Q: The target is the HicA toxin of a bacterial toxin-antitoxin system, from Pseudomonadota; the sequence may be only one domain of it.
Target: MKSRHRKTLEAIFRTPTSAAVVFSDIEALVIHLGGQVLEREGSRVRLVLGDVQWRCHRPPSGKEAKKYQVEEAREFLQRAGVEP
The binder is a nanobody.
Starting binder: EVQLVESGGGLVEAGGSLRLSCVASGLTASEYTLAWFRQVPGQEREFVSHISTDGDFSYYADSVKGRFTISRDNAKNAMYLQMNELKPDDTAVYYCAALKPSRTSYTYGLDLYFWGQGTQVTVSS

This is the structural model for those sequences.
Amino acid sequence: MKSRHRKTLEAIFRTPTSAAVVFSDIEALVIHLGGQVLEREGSRVRLVLGDVQWRCHRPPSGKEAKKYQVEEAREFLQRAGVEP
Amino acid sequence: EVQLVESGGGLVEAGGSLRLSCVASGLTASEYTLAWFRQVPGQEREFVSHISTDGDFSYYADSVKGRFTISRDNAKNAMYLQMNELKPDDTAVYYCAALKPSRTSYTYGLDLYFWGQGTQVTVSS
């Protein structure tokens, strides 16, 4: 049985890029992996895993990440050494 | 009182292997992400590997991927790092670290970890 975090990771890596990934699920995955979510001014957030960082804008609560954000999240996870 | 105690360090020839252990007390390890970092004197601590609270995810710095394997045994409150194909560049003090997964508005980065005292790994050429 796959955990919700495993499902989120798989969704982030799906091709073609999914429009259905909820941004807060990306944050929850990163926290589960031992990363940090740092809230900045306005909607800015910085996600940190190991020595890798991703700066982005958080959408309104409960909304899906834009496709380009899912692609950026994928690259962030790959740089941190996380694989589906 | 939280304590993380590393062991298993030592001197090894290039190409050799070592297995590091970290035993925690004063915390329930299953509530924490566990990690290995390493440090060469005069340099910043370098990420080596993380493992999630239940072990369902692990990930590695590029420099050690394929050679190092992190694992945990929550029943023993312990974490391990199997280091294979060691290189002189792997020479460092290795630190066990624990971080409770959380969200913050601002953080001190590495200050959120509980740290062990470190164990020396020396790889001779």
């Amino acid at each position: 049985m796959k955990s919700r975090h495993r499902k989120t990771l798989e969704a982030i890596f799906r091709t073609p890029t999914s429009a259905a990934v909820v941004f807060s699920d990306i944050e929850a995955l990163v926290i589960h992996l031992g990363g940090q979510v740092l809230e900045r001014e306005g909607s800015r957030v910085r996600l940190v895993l190991g020595d890798v960082q991703w700066r982005c804008h958080r959408p309104p609560s409960g909304k899906e990440a834009k496709k380009y954000q899912v692609e950026e999240a994928r690259e962030f996870l790959q740089r941190a050494g996380v694989e589906p | 009182e939280v304590q993380l105690v590393e062991s298993g360090g030592g001197l090894v020839e290039a190409g050799g292997s070592l297995r590091l252990s970290c035993v925690a007390s004063g915390l329930t390890a299953s509530e924490y992400t566990l990690a290995w970092f390493r440090q060469v004197p005069g340099q910043e601590r370098e990420f080596v590997s993380h493992i999630s609270t239940d072990g369902d995810f692990s990930y590695y710095a590029d420099s050690v991927k394929g050679r190092f394997t992190i694992s945990r045994d929550n029943a023993k409150n312990a974490m391990y790092l199997q280091m294979n194909e060691l290189k002189p560049d792997d020479t460092a003090v290795y630190y066990c670290a624990a971080l409770k997964p959380s969200r913050t508005s601002y953080t001190y980065g590495l200050d959120l970890y509980f740290w062990g005292q470190g164990t020396q790994v020396t790889v001779s050429s």
Where on the target does it sit?

A: On a surface built from a helix (Glu27, Ala28, Ile31, His32, Leu33), neighbouring strands (Gln36 to Arg40, Val48, Leu49) and nearby loops (Gly34, Gly50, Gly81, Val82). Both chains are numbered sequentially, so binder numbers may differ from antibody schemes. In the starting model, the binder's CDR2 covers Leu33 and its surroundings, while Arg103 in CDR3 forms a salt bridge with target Glu27. The structures and the binding outcomes discussed here are all computed; none has been measured.

Q: Trial 1 changes a CDR2 tyrosine to glutamate. Does Y59E strengthen the binding of the binder to the target?

A: No, binding is predicted to get weaker, so Tyr59 stays. Tyr59 packs against target Leu33, Leu49, Gly81 and Val82 and hydrogen-bonds to the backbone of Leu33. Glu59 has no reliably modelled position. A likely reason is that a negative charge suits this mostly apolar patch poorly.

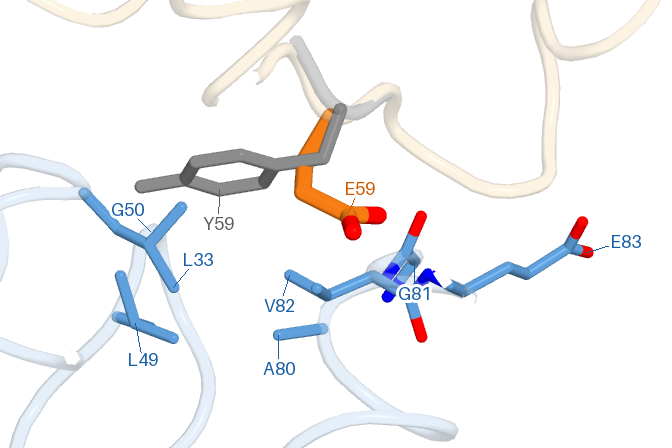
Y59E, with the old side chain gray, the new one orange and target residues including Leu33, Leu49 and Val82 blue; the variant is laid onto the earlier design's pose. Dashes in these pictures mark polar contacts in a single prediction; a bond that most other predictions lack is treated as absent in the text.

Q: Trial 2 moves to CDR3, replacing a glycine with phenylalanine. Would G109F be considered an affinity-maturing change?

A: Yes, it is predicted to mature affinity, and it becomes the best design so far. Gly109 makes only marginal contact with target Gln36. Phe109 packs on Val48 and Gln53, probably because it supplies a large apolar side chain where there was none. Elsewhere, binder His50 gains a hydrogen bond to the backbone of Leu33 and packs on Leu49, and the backbone of Ser102 bonds to Gln36. Arg103 loses its packing on Glu27 but keeps the salt bridge.

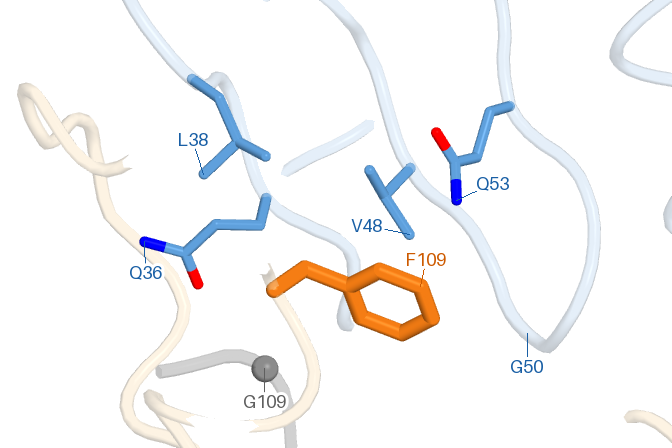
G109F beside target residues Gln36, Val48 and Gln53.

Q: Trial 3 reverses a charge in CDR3. What consequence does R103D have for the binding of the binder to the target?

A: Binding is predicted to become much weaker, and Arg103 is retained. Arg103 pairs with target Glu27 and packs on Ile31 and Val37, despite having the like-charged Arg58 nearby. Asp103 cannot be placed with confidence. Aspartate would probably repel Glu27 where arginine attracts it.

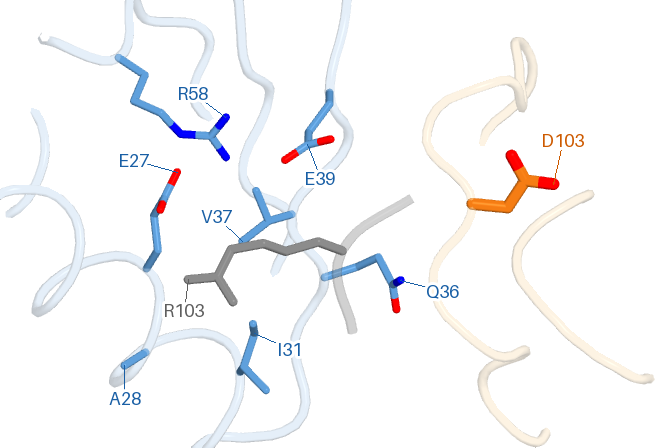
R103D near target residues Glu27, Ile31, Val37 and Arg58, with the variant laid onto the earlier design's pose.

Q: Trial 4 trims a CDR2 aspartate to alanine. Where does the D54A variant stand relative to the best design so far in terms of binding the target?

A: About level with it, by prediction, so the mutation is not carried forward. Asp54 only grazes target His32, and Ala54 has no steady contact at all. There seems to be little here for the change to disturb.

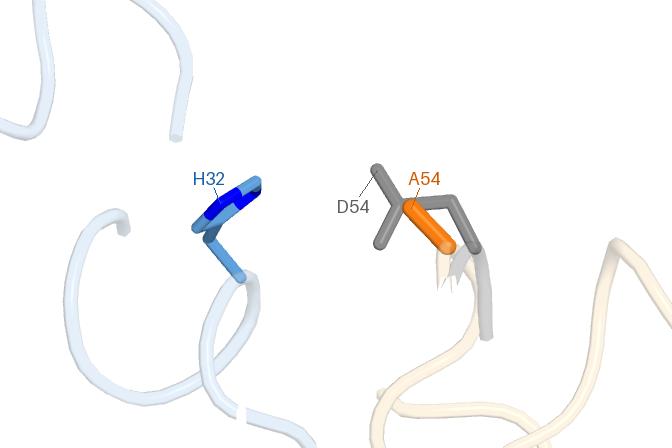
D54A beside target residue His32.

Q: Trial 5 enlarges a CDR3 serine to tyrosine. Is S102Y likely to be harmful to binding?

A: Yes, it is likely to be very harmful, according to the predictions, and Ser102 remains. Ser102 is tied to the target strand: its backbone bonds with that of Val37, and both its backbone and its side chain bond to Gln36. Tyr102 has no dependable modelled pose. The much larger side chain may not fit so close to the strand.

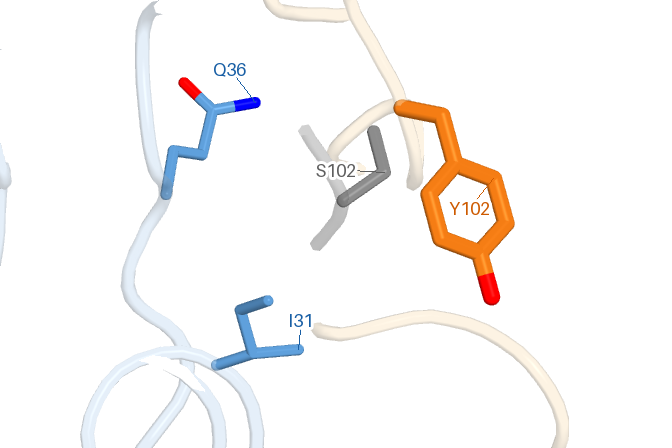
S102Y beside target residues Ile31 and Gln36.

Q: Trial 6 makes two CDR3 mutations together. Does P101T + S105K strengthen the binding of the binder to the target?

A: No, binding is predicted to get much weaker, and neither mutation is kept. Pro101 packs on target Ile31 and Gly34, whereas Ser105 has only slight contact with Glu39. Neither new residue is confidently placed. Threonine's added polarity may suit Ile31 less well, but the trial cannot separate the two effects.

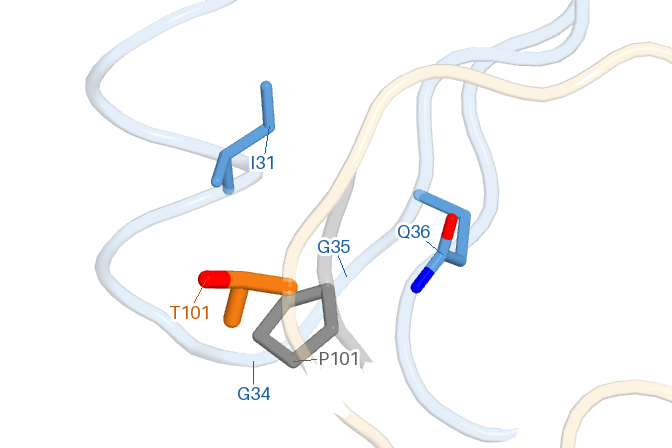
The P101T part of the pair, near target residues Ile31 and Gly34.

Q: Trial 7 combines tyrosine at 102 with a proline at 104. Would S102Y + T104P be considered an affinity-maturing change?

A: No, it is predicted to erode affinity severely, so both original residues stay. Thr104 forms backbone-to-backbone hydrogen bonds with target Val37 and Glu39, next to the Ser102 contacts. Both replacements lack a confident pose. Proline has no backbone N–H to offer, which could cost some of that bonding, but S102Y is already predicted to do great damage alone, so the share due to T104P is unknown.

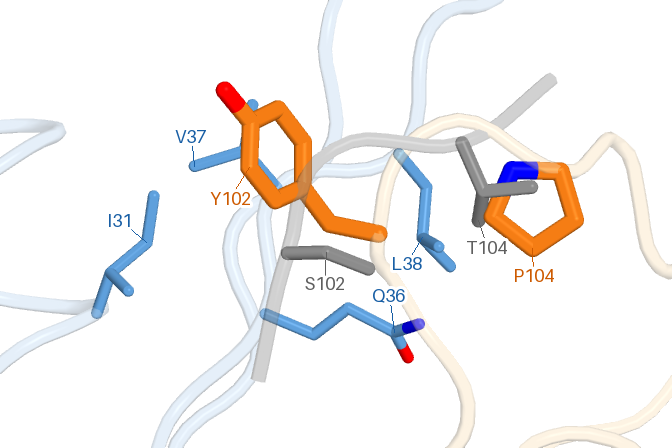
S102Y + T104P near target residues Gln36, Val37 and Leu38.

Q: Trial 8 pairs a CDR2 mutation with one in CDR3. What consequence does F57N + R103K have for the binding of the binder to the target?

A: Binding is predicted to become much weaker, and the best design so far is unchanged. Phe57 packs on target His32 and Leu33; Arg103 holds Glu27 and packs on Ile31 and Val37. Neither Asn57 nor Lys103 has a trustworthy position. Lysine keeps the positive charge, so the loss of the apolar ring at 57 is a plausible contributor, though the pair leaves this open.

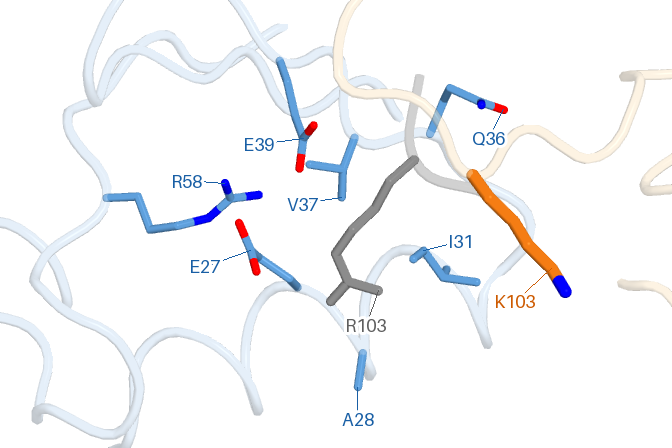
The R103K part of the pair, near target residues Glu27, Ile31 and Arg58, with the variant laid onto the earlier design's pose.

Q: Trial 9 puts tyrosine at CDR2 position 56 and arginine at CDR3 position 109. Where does the D56Y + F109R variant stand relative to the best design so far in terms of binding the target?

A: Behind it, by prediction, and neither mutation is retained. Asp56 hydrogen-bonds to the backbone of target Met1; Tyr56 packs on Met1 instead. Phe109 packs on Val48 and Gln53, while Arg109 has only light contact with Gln36 and Leu38. The whole pose shifts: Asp54 gains a bond to the Met1 backbone, but Thr33, Pro101 and Ser102 each lose a contact. Swapping an apolar ring for a charge beside Val48 may be part of the cause, though the pair does not prove it.

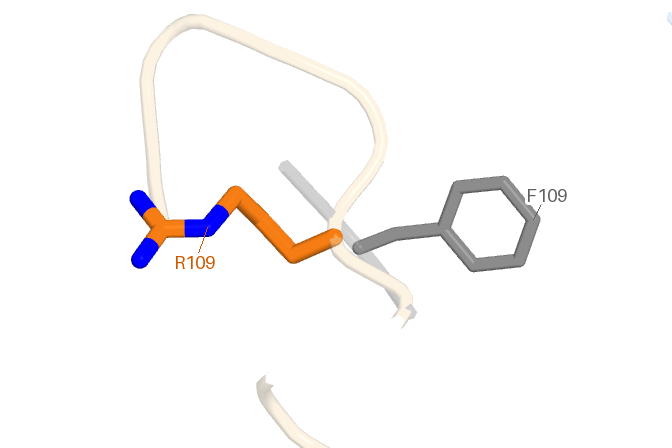
The F109R part of the pair, with the old binder laid onto the new pose and no target residue close enough to be drawn.

Q: Trial 10 replaces a CDR3 leucine with tyrosine. Is L112Y likely to be harmful to binding?

A: Yes, very harmful, according to the predictions, so Leu112 stays. Its one listed contact is packing on target Gln36, and Tyr112 has no confident pose. The bulkier side chain may not be accommodated, but that single contact does not explain so large a loss.

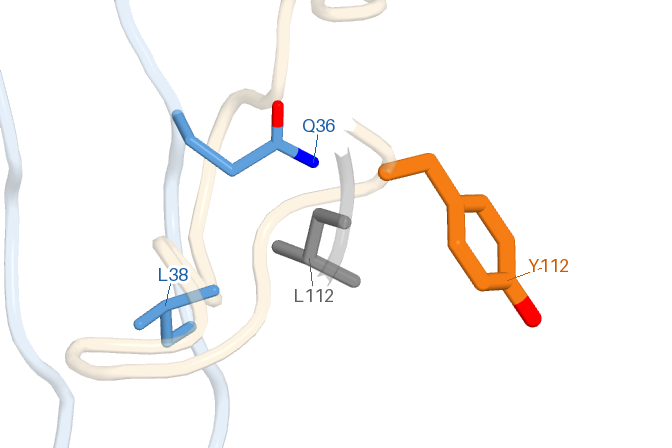
L112Y near target residues Gln36 and Leu38, with the variant laid onto the earlier design's pose.

Q: Trial 11 tests a charge at CDR2 position 57. Does F57E strengthen the binding of the binder to the target?

A: No, binding is predicted to get much weaker, and Phe57 is kept. Phe57 packs on target His32 and Leu33, and Glu57 cannot be placed reliably. Glutamate probably fails to replace an apolar ring against Leu33. This mutation is made alone, so the predicted loss belongs to position 57.

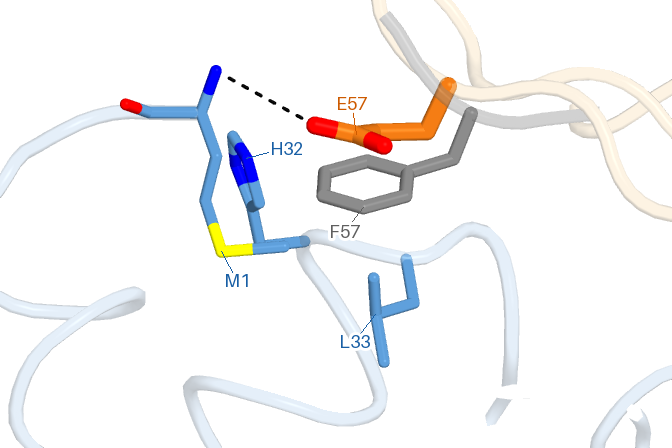
F57E near target residues Met1, His32 and Leu33.

Q: Trial 12 tries a small polar residue at the same place. Would F57S be considered an affinity-maturing change?

A: No, it is predicted to erode affinity heavily, and Phe57 remains. The same packing on target His32 and Leu33 is at stake, and Ser57 has no confident pose either. Serine carries no charge, so charge alone cannot account for the trouble at 57; the missing apolar bulk is a likelier common factor.

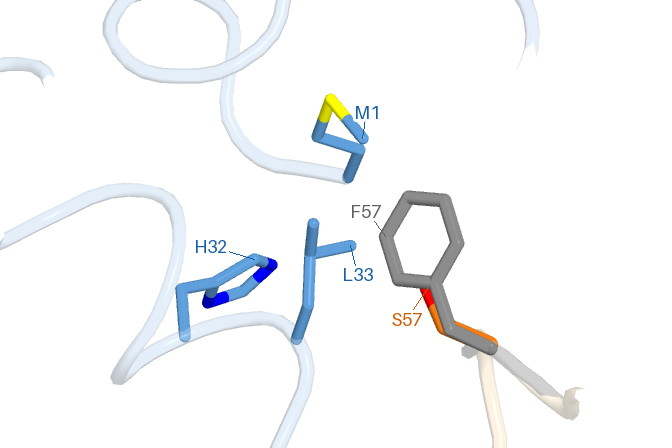
F57S near target residues Met1, His32 and Leu33, with the variant laid onto the earlier design's pose.

Q: Trial 13 brings back tyrosine at 56, now alongside a CDR1 alanine-to-valine mutation. What consequence does A29V + D56Y have for the binding of the binder to the target?

A: Binding is predicted to become stronger, and both mutations enter the best design so far. Residue 29 has no steady target contact before or after. Asp56 gives up its hydrogen bond to the Met1 backbone, while Tyr56 packs on both Met1 and Leu33. The larger aromatic side chain plausibly helps by covering those apolar residues, but A29V has not been tested separately.

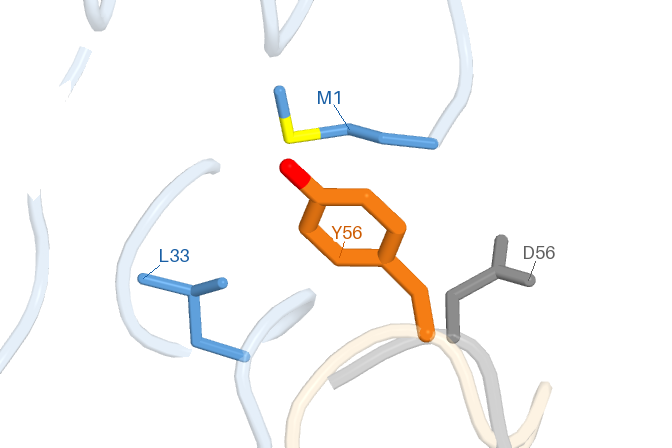
The D56Y part of the pair, against target residues Met1 and Leu33.

Q: Trial 14 changes a CDR3 tyrosine to leucine. Where does the Y106L variant stand relative to the best design so far in terms of binding the target?

A: Behind it, by prediction, so Tyr106 stays. Tyr106 shares a backbone-to-backbone hydrogen bond with target Glu39. Leu106 loses that bond and makes only glancing contact with Leu38. Leucine has the same backbone groups, so the contacts do not show why the bond disappears.

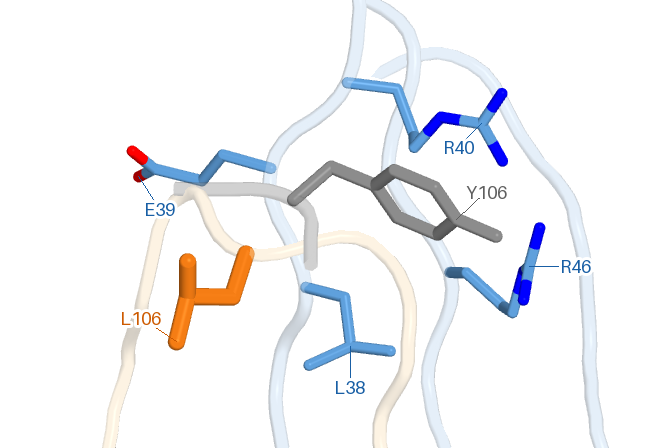
Y106L near target residues Leu38 and Glu39.

Q: Trial 15 pairs methionine at 57 with serine at CDR3 position 100. Is F57M + K100S likely to be harmful to binding?

A: Yes, very harmful, according to the predictions, and neither mutation is adopted. Phe57 now packs on target Leu33, Leu49 and Val82, and the backbone of Lys100 bonds to Gln36. Neither replacement is confidently placed. Methionine is apolar but not aromatic, so the ring itself may matter, although K100S could share the blame.

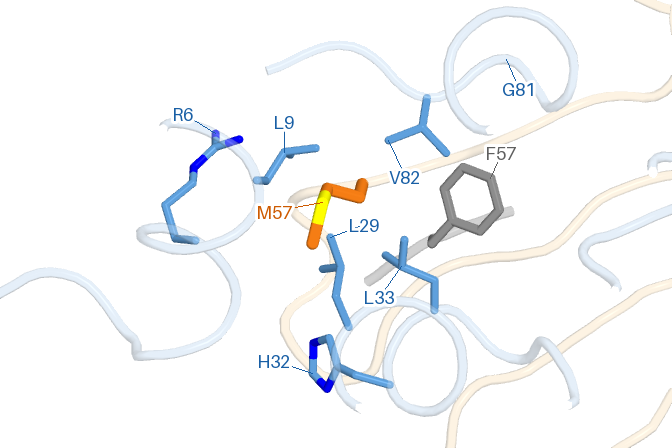
The F57M part of the pair, near target residues Leu33 and Val82.

Q: Trial 16 makes a small CDR2 change and revisits 109 with leucine. Does T53S + F109L strengthen the binding of the binder to the target?

A: Yes, it is predicted to strengthen binding, and both mutations are carried forward. Residue 53 has no steady target contact either way. Phe109 packs on Val48; Leu109 packs on Val48 and Gln36, while Leu99 loses its own packing on Gln36. A smaller apolar side chain may suit this spot better, but the gain cannot be assigned to one mutation.

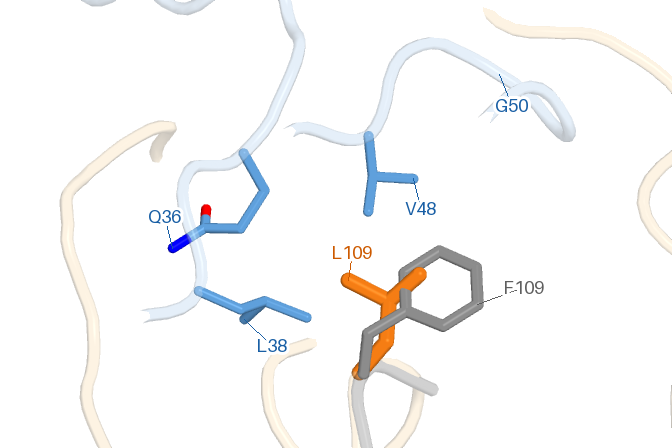
The F109L part of the pair, near target residues Gln36 and Val48.

Q: Trial 17 returns to CDR2 position 59, this time with leucine. Would Y59L be considered an affinity-maturing change?

A: Yes, it is predicted to mature affinity, and it becomes the best design so far. Tyr59 currently packs on target Gly50, Asp51 and Ala80 and hydrogen-bonds to Asp51. Leu59 gives up that bond and packs on Leu49 and Ala80, an apolar match that may outweigh it. His50 regains its bond to the Leu33 backbone and packs on Gly34, while His50 and Phe57 both lose packing on Leu49.

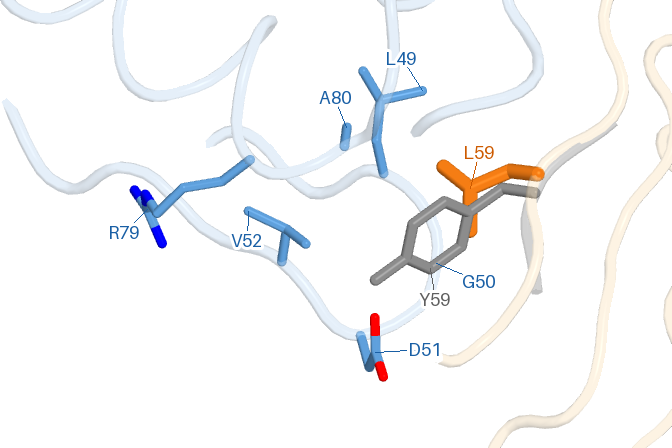
Y59L near target residues Leu49, Asp51 and Ala80.

Q: Trial 18 combines threonine at 103 with proline at 109. What consequence does R103T + L109P have for the binding of the binder to the target?

A: Binding is predicted to become much weaker, and neither mutation is kept. Arg103 gives up its salt bridge with target Glu27 and its packing on Ile31 and Val37; Thr103 has no steady contact. Leu109 packs on Gln36 and Val48, whereas Pro109 only brushes Gln53. New contacts from Leu99, Lys100 and Ser102 do not make up for this. Threonine's lack of charge probably matters, but the two effects are not separated.

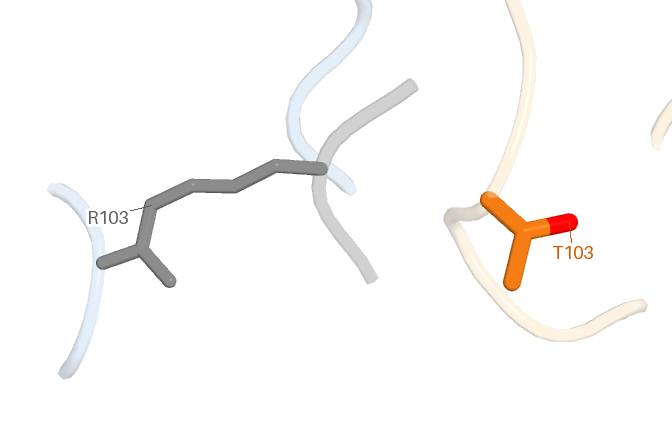
The R103T part of the pair, with the old binder laid onto the new pose and no target residue close enough to be drawn.

Q: Which design is the best overall?

A: The one from trial 17, carrying A29V, T53S, D56Y, Y59L and G109L relative to the start. It is predicted to bind far better than the starting design, with a confidently modelled interface.
Final binder: EVQLVESGGGLVEAGGSLRLSCVASGLTVSEYTLAWFRQVPGQEREFVSHISSDGYFSLYADSVKGRFTISRDNAKNAMYLQMNELKPDDTAVYYCAALKPSRTSYTYLLDLYFWGQGTQVTVSS

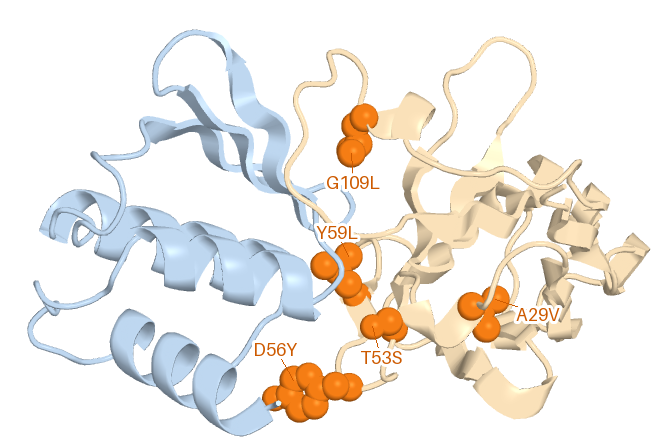
The whole final complex, with the target pale blue, the binder pale orange and side chains that differ from the start shown as orange spheres.

Q: What does this target want from a binder?

A: The predictions favor an apolar CDR2 surface, a positive charge facing Glu27, and a CDR3 that stays bonded along the Gln36 to Glu39 strand. At 57, keep phenylalanine: glutamate and serine each fail badly alone, and asparagine and methionine fail in pairs. At 59, leucine is favored over tyrosine, and glutamate is disfavored. Tyrosine at 56 looks useful against Met1 and Leu33, but its gain came with A29V.

In CDR3, keep Arg103 for Glu27: aspartate is predicted to be very damaging alone, while lysine and threonine were tried only in losing pairs. Keep Ser102, since tyrosine there is costly, and Leu112, which tyrosine replaces badly. Tyr106 is favored over leucine. Pro101 and Thr104 also look worth preserving, though both were changed only in pairs. At 109, an apolar side chain is favored over glycine; leucine may improve on phenylalanine, while arginine and proline appear only in losing pairs. Above all, avoid putting charge on the apolar CDR2 patch or bulk at Ser102.